User: What is the target?

Advisor: It is the cytochrome c subunit of a bacterial photosynthetic reaction center.

User: Here are the sequences, with a nanobody as the binder.

Target: MTTRFLVASLLVLFATGAISETPKENPKVTELLASIKGKENLPAGEVFKNVKLLKDVPAARLLRIMDMGYSRALGVDCDHCHVEDRWEADEKRPKLAAREMMNMTGQINDMLVKMQNIDNTEPAVNCTTCHRGYVKPALQMK

Starting nanobody: DVQLVESGGGLVQPGGSLRLSCAASESIDVLAPMAWYRQGPGEQRELVAVITSNRVTKYADSVKGRFTISRDNAKNMVYLLMSNLRPEDTAVYYCNRVGSGPWGQGTQVTVSS

Backbone model:
């Protein structure tokens, strides 16, 4: 006696339409980009106050680095490091720590380029290498 | 949206020189190492040179002493100065952020008498 299981293939049509899978720009970044219209390609140090490590980067690029490179790597929003509307202020400790981390990352990449005995010919690190979406990097495998 | 546009390739005689340029888009982390790669006919893509954000460099042995990588953060450019070119340097040259894809169209360098 063979029991027939009717496998009804339920086609769940997700109406994803024109939904992009790329990460959406933070609305605060969009607003800030609009506020620098006509200055996008000037050095960030000429457009924004108190820029230290990224002062030679185009102003629009600095904003996108803050969003795509830092906020997402740490899983935080702008106010983790900044006092909103006083972006230049140094009163939040995470902002000061980020400057130290940026300098360390550059030095690690300098050392990696000089390494001769690893199989990876292109070793490199960025914020995501350690943080992976969290402020405190994991110290354990799981 | 990351876009890298390579230019400056062409036909050159052996012993000649070329300067390749790479224009980086607005989305690249400027602290990332940048690199030039090449792919010859029927070959796999290979690393040519790397430059860190602090301008520390590394070269493939086959190009050491002949090629110079540099970067200009203010212009958002990466360069490869190629000197004393040889027929075996014939390839499509690509620039990219280390550990990244996708790839641009590249720029063709042909070294032929």
């Amino acid at each position: 006696m063979t029991t027939r299981f009717l496998v009804a293939s339920l086609l769940v049509l997700f109406a994803t339409g024109a939904i992009s899978e790329t990460p959406k720009e933070n609305p605060k970044v969009t607003e800030l980009l609009a506020s620098i219209k006509g200055k996008e390609n000037l050095p960030a140090g000429e457009v924004f106050k108190n820029v230290k490590l990224l002062k030679d980067v185009p102003a629009a690029r600095l904003l996108r680095i803050m969003d795509m490179g830092y906020s997402r790597a740490l899983g935080v929003d702008c106010d983790h490091c900044h006092v909103e509307d006083r972006w230049e202020a140094d009163e939040k400790r995470p902002k000061l720590a980020a400057r130290e981390m940026m300098n360390m990352t550059g030095q690690i990449n300098d050392m990696l380029v000089k390494m001769q005995n690893i199989d990876n010919t292109e070793p490199a690190v960025n914020c995501t290498t350690c943080h992976r979406g969290y402020v405190k990097p994991a110290l354990q495998m799981k | 949206d990351v876009q890298l546009v390579e230019s400056g390739g062409g036909l050159v005689q052996p012993g000649g020189s070329l300067r390749l340029s790479c224009a980086a888009s607005e989305s690249i982390d400027v602290l990332a190492p940048m690199a030039w790669y090449r792919q010859g006919p029927g070959e796999q893509r290979e690393l040519v040179a790397v430059i860190t954000s602090n301008r520390v460099t590394k070269y493939a042995d086959s190009v050491k002493g002949r090629f110079t990588i540099s970067r200009d953060n203010a212009k958002n450019m990466v360069y490869l100065l190629m000197s004393n070119l040889r027929p075996e340097d014939t390839a499509v040259y690509y620039c990219n952020r280390v550990g990244s894809g996708p790839w641009g169209q590249g720029t063709q360098v042909t070294v032929s008498s």

Where is the site?

Advisor: It spans the target's helical stretches R61 to Y70 and M102 to K114, plus loops around L54 and E122. Numbering is sequential along each chain, not by an antibody scheme. All structures and outcomes here are computed, not measured.

User: True or false: a mutant with I28W, V30P, K58R and V98H would outperform the starting nanobody.

Advisor: True, it is predicted to, and becomes the baseline. In CDR1, W28 rests against target R61 and adds a backbone hydrogen bond, while P30 trades R61 for target L54. In CDR2, R58 loses lysine's bond to target T121, and in CDR3, H98 loosens contact with target E122. No mutation can be credited alone.

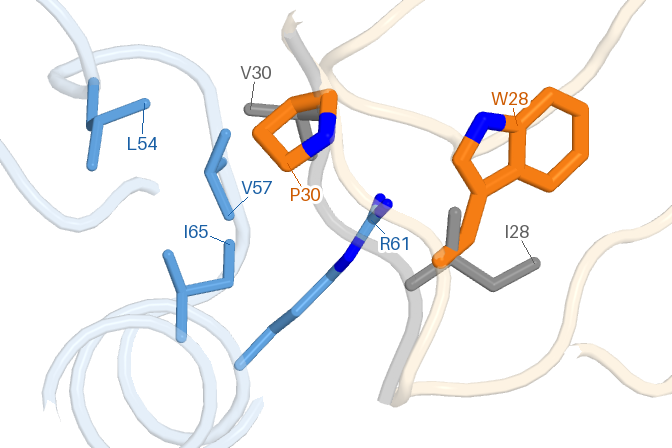
V30P and I28W beside target L54, V57, R61 and I65, with old side chains gray, new ones orange and target residues blue. Throughout, dashed lines are the polar contacts of just the one model drawn; the description keeps to bonds found in a majority of the models.

User: What affinity change is expected for D29G, P30L and A35E?

Advisor: A large predicted decrease, with no reliable pose to explain it. Replacing proline and introducing glycine may make CDR1 too flexible.

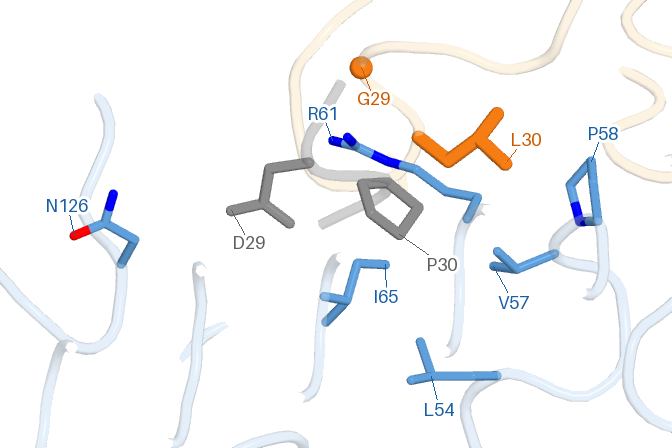
P30L and D29G near target L54, V57, R61 and I65.

User: Do W28V, P33V and H98V impair binding?

Advisor: No, predicted binding is about level, so the baseline stays. V28 keeps the backbone bond to target R61 but loses the packing. V33 meets target N109 and A124 as proline does, and V98 sits closer against target E122 and A124. Gains and losses may cancel.

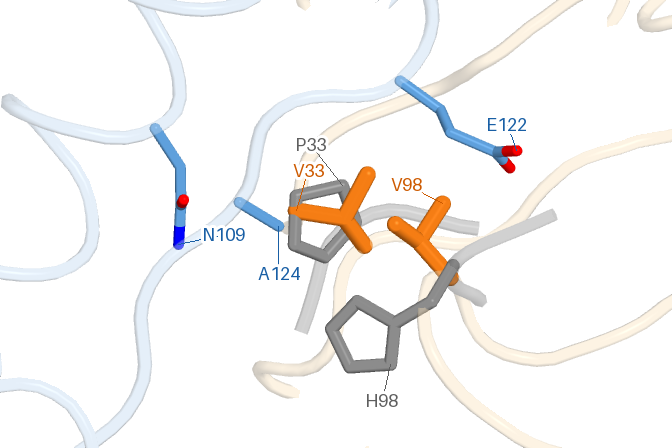
H98V and P33V with target N109, E122 and A124.

User: True or false: E26W with R55G would beat the baseline.

Advisor: True in the predictions, and both are carried forward. W26 lies against target R64, replacing a salt bridge, while framework N76 loses its bond to target R61. Position 55 has no lasting contact either way. The contacts don't readily explain the gain.

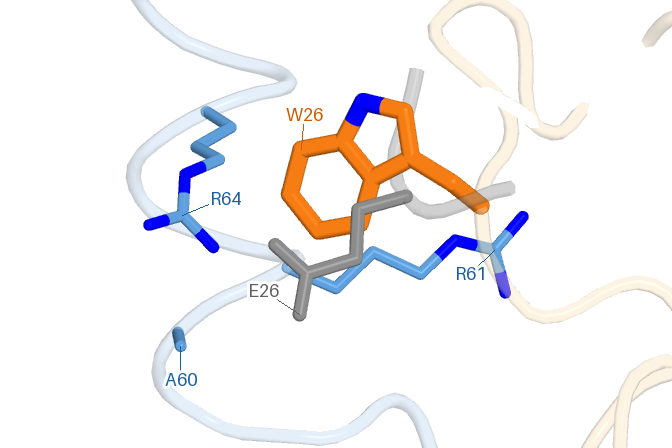
E26W beside target A60, R61 and R64.

User: How is affinity expected to change with L31F, P33V and G101T?

Advisor: It increases in the model, making this the baseline. F31 keeps leucine's contacts with target M102 and T105, reaches N126, and bonds through its backbone to N109. The binder's P30 shifts from target L54 to Y70, and its N76 regains target R61. V33 keeps proline's partners, and T101 stays clear. The ring plausibly fills the space better, though it is not tested alone.

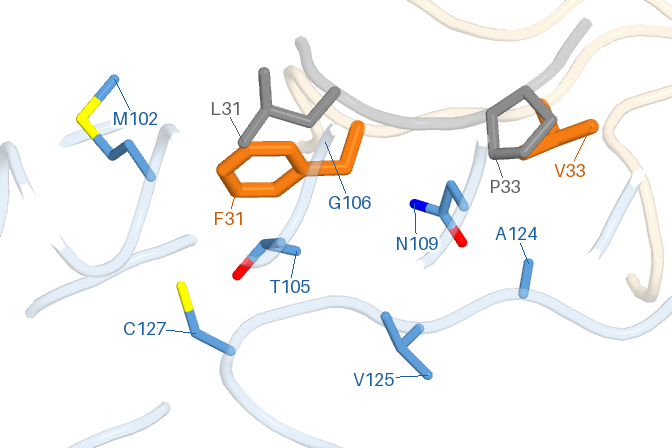
L31F and P33V among target M102, T105, N109 and A124.

User: Do S27D, F31M, R58L and H98V weaken binding?

Advisor: Yes, predicted binding is weaker. D27 gains contact with target R64, but M31 loses target N126 and N109. In this baseline, R58 and H98 hydrogen-bond to the backbones of target V113 and E122, which leucine and valine side chains cannot do.

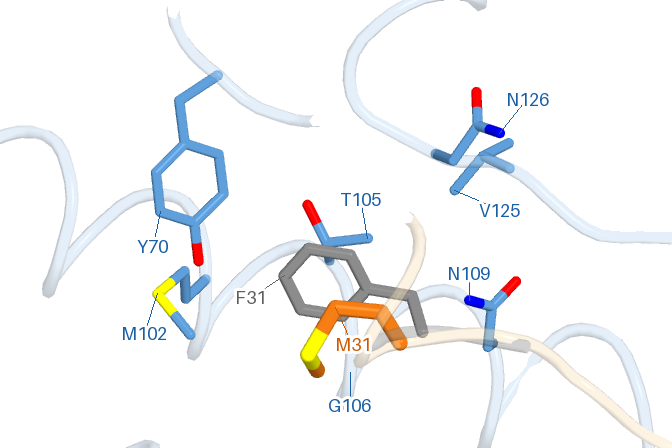
F31M with target M102, T105, N109 and N126.

User: True or false: S27L, W28L, V56R and G99S would outdo the baseline.

Advisor: False, the prediction is far worse, and the pose is uncertain. In the baseline, W28 now lies on target M68, V56 on target D110 and K114, and G99's backbone bonds to target E122. Which disruption matters is unclear.

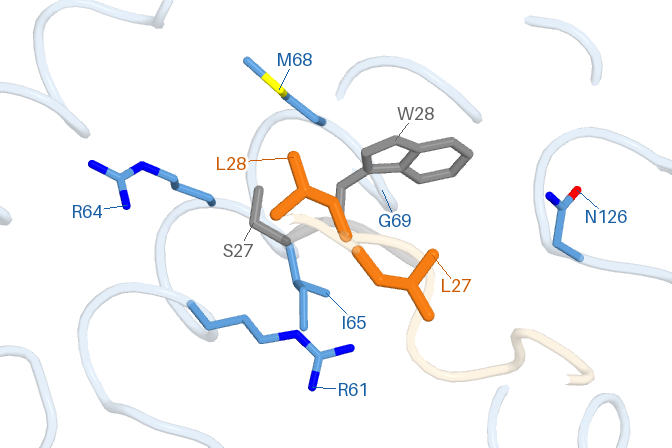
W28L and S27L near target R61, R64, I65 and M68.

User: What is expected of affinity with D29E and F31W?

Advisor: A steep computed drop. E29 keeps the hydrogen bond to target N126, but W31 only grazes target Y70, M102 and N109, and the binder's P30 and V33 lose contacts too. Tryptophan may be too bulky to seat here.

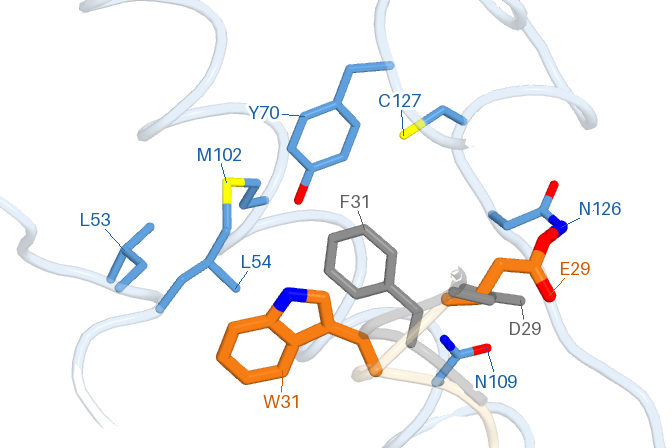
F31W and D29E near target Y70, M102, N109 and N126.

User: Is binding impaired by P30V, V33P, V50F and G99E?

Advisor: Yes, severely, according to the model. V30 exchanges target Y70 for L54, P33 loses target N109, and F50 meets target V113 as valine does. E99 loses glycine's backbone bond to target E122, perhaps because like charges repel or because any side chain crowds this spot.

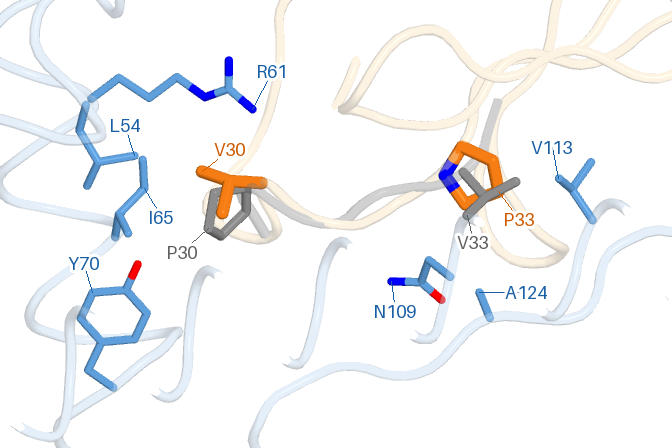
P30V and V33P with target L54, I65, Y70, N109 and A124.

User: True or false: F31T with N54L would bind better than the baseline.

Advisor: False, it is predicted to fall far short. T31 keeps target T105 and the backbone bond to N109, but no longer reaches M102 or N126. L54 of the binder touches target G106, Q107 and D110, yet cannot hydrogen-bond to D110 as asparagine does.

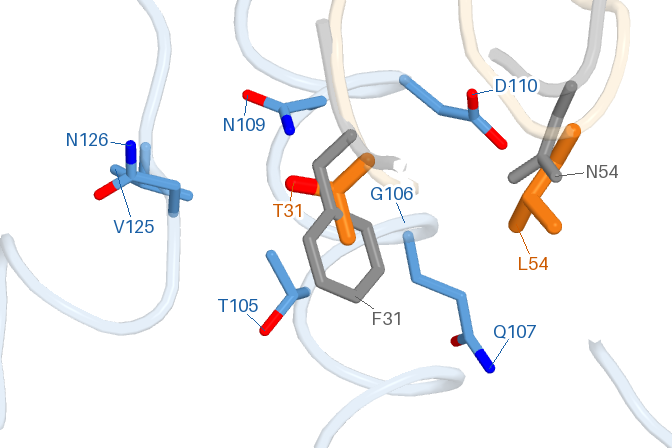
F31T and N54L along target T105, G106, N109 and D110.

User: What affinity shift is expected from W28M and V56Y?

Advisor: A large decrease is predicted. M28 still touches target M68, and Y56 adds target V113 to valine's contacts, though framework Y37 stops resting on target E122. These modest changes leave so large a drop unexplained.

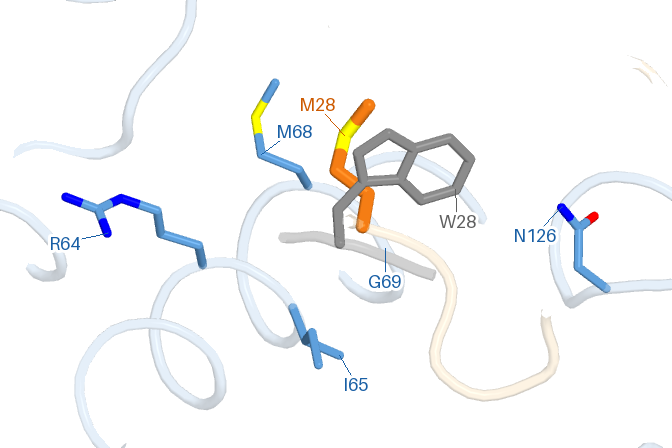
W28M beside target I65, M68 and G69.

User: Do N54Y, T57I and R58L harm binding?

Advisor: Yes, modelled binding suffers badly. Y54 abandons target D110 for hydrogen bonds to N103 and the M102 backbone. I57 loses threonine's faint contact with target V113, and L58 touches V113 and K114 without arginine's bond. The new contacts apparently do not replace the old.

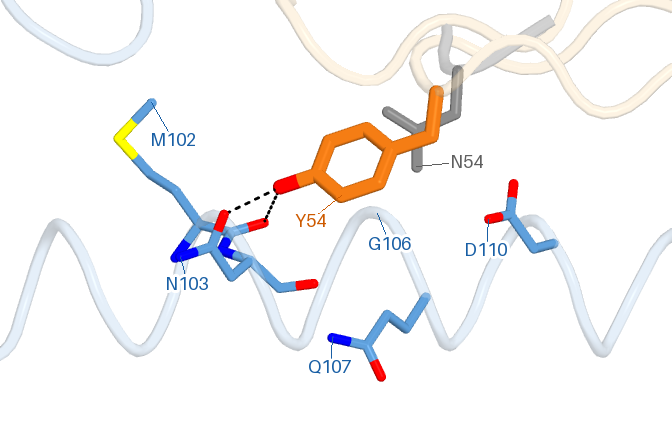
N54Y near target M102, N103, G106 and D110.

User: True or false: the P30L and F31V mutant would surpass the baseline.

Advisor: False, it is expected to bind far more weakly. L30 keeps target I65 but loses Y70. V31 gives up all of phenylalanine's contacts and merely brushes target R61, suggesting that CDR1 is displaced.

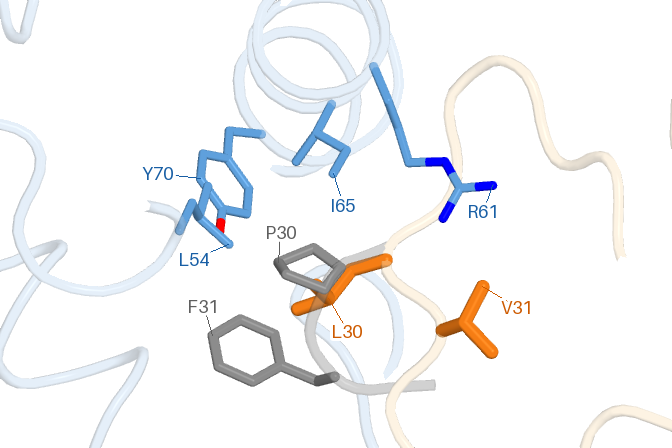
F31V and P30L near target R61, I65 and Y70, with the old binder laid onto the new pose.

User: What change in affinity is expected for V33P, T52I and R97S?

Advisor: A sharp predicted fall, without a trustworthy pose. Isoleucine lacks the hydroxyl with which T52 can bond to target D110, but the loss could also involve V33, which lies on target N109 and A124, or R97, which skims target E122.

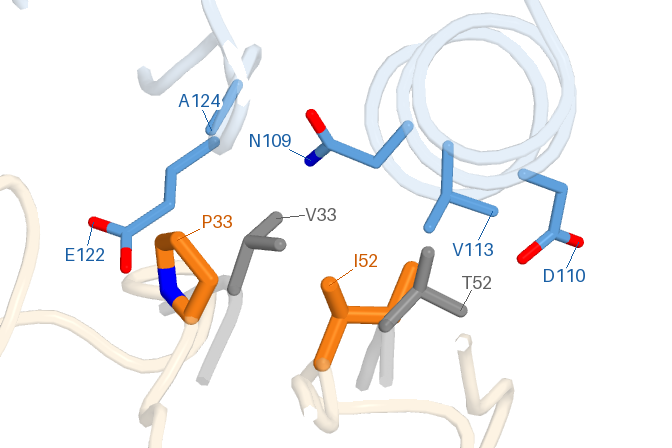
T52I and V33P near target N109, D110, V113 and A124.

User: Do W28M, D29N, V33T and H98K compromise binding?

Advisor: Yes, heavily in the prediction, and the model settles on no dependable arrangement. The replaced residues all touch the target, at M68, N126, N109, A124 and E122, so blame cannot be assigned.

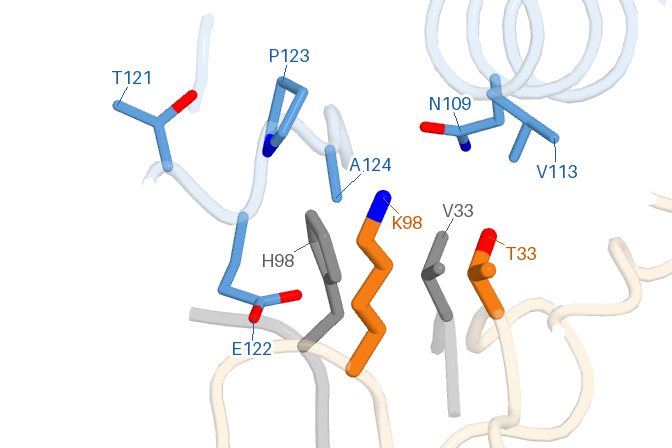
H98K and V33T near target N109, E122 and A124.

User: True or false: F31Y, V33P and G99R would improve on the baseline.

Advisor: False, predicted binding is much poorer. Y31 keeps target M102 and N109 but trades T105 and N126 for L54, perhaps to accommodate its hydroxyl. P33 retains valine's partners. R99 loses the backbone bond to target E122 despite its opposite charge, hinting that room matters more than charge there.

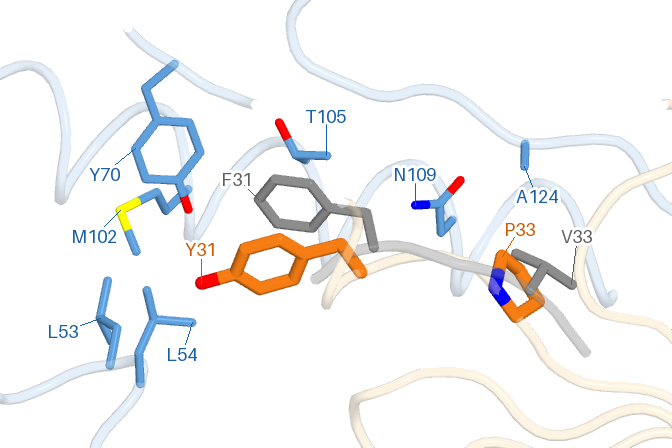
F31Y and V33P with target L54, M102, T105, N109 and A124.

User: Which design is best overall?

Advisor: The baseline carrying E26W, I28W, V30P, L31F, P33V, R55G, K58R, V98H and G101T. It is predicted to bind far better than the start, with a confidently modelled interface.

Its sequence is: DVQLVESGGGLVQPGGSLRLSCAASWSWDPFAVMAWYRQGPGEQRELVAVITSNGVTRYADSVKGRFTISRDNAKNMVYLLMSNLRPEDTAVYYCNRHGSTPWGQGTQVTVSS

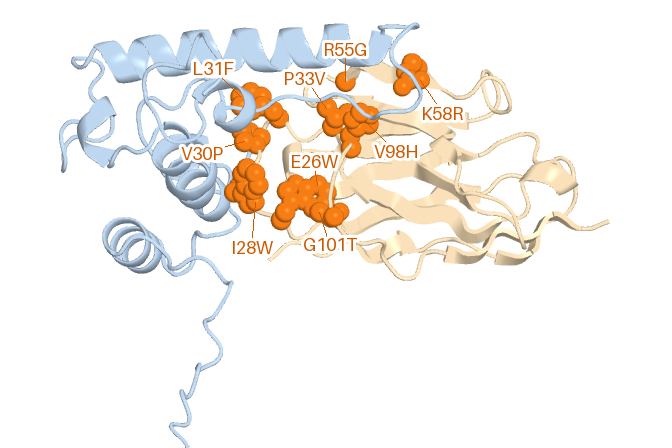
The whole final complex, with the target pale blue, the binder pale orange and side chains that differ from the start as orange spheres.

User: What does this target want from a binder?

Advisor: The predictions favor a largely nonpolar CDR1: W28 on target M68, P30 on I65 and Y70, F31 against M102, T105 and N126, and compact V33 on N109 and A124. The binder's D29 adds a hydrogen bond to target N126.

In CDR2, they favor small polar T52 and N54 bonding to target D110, valines at 50 and 56 against target V113 and K114, and R58 reaching the V113 backbone. Target E122 takes hydrogen bonds from the binder's Y37, H98 and G99 backbone.

They argue against replacing the binder's P30 or G99, using smaller, larger or more polar residues in place of F31, and trading the bonds to target D110 for bulk. Because the mutations come in groups, each preference is an inference.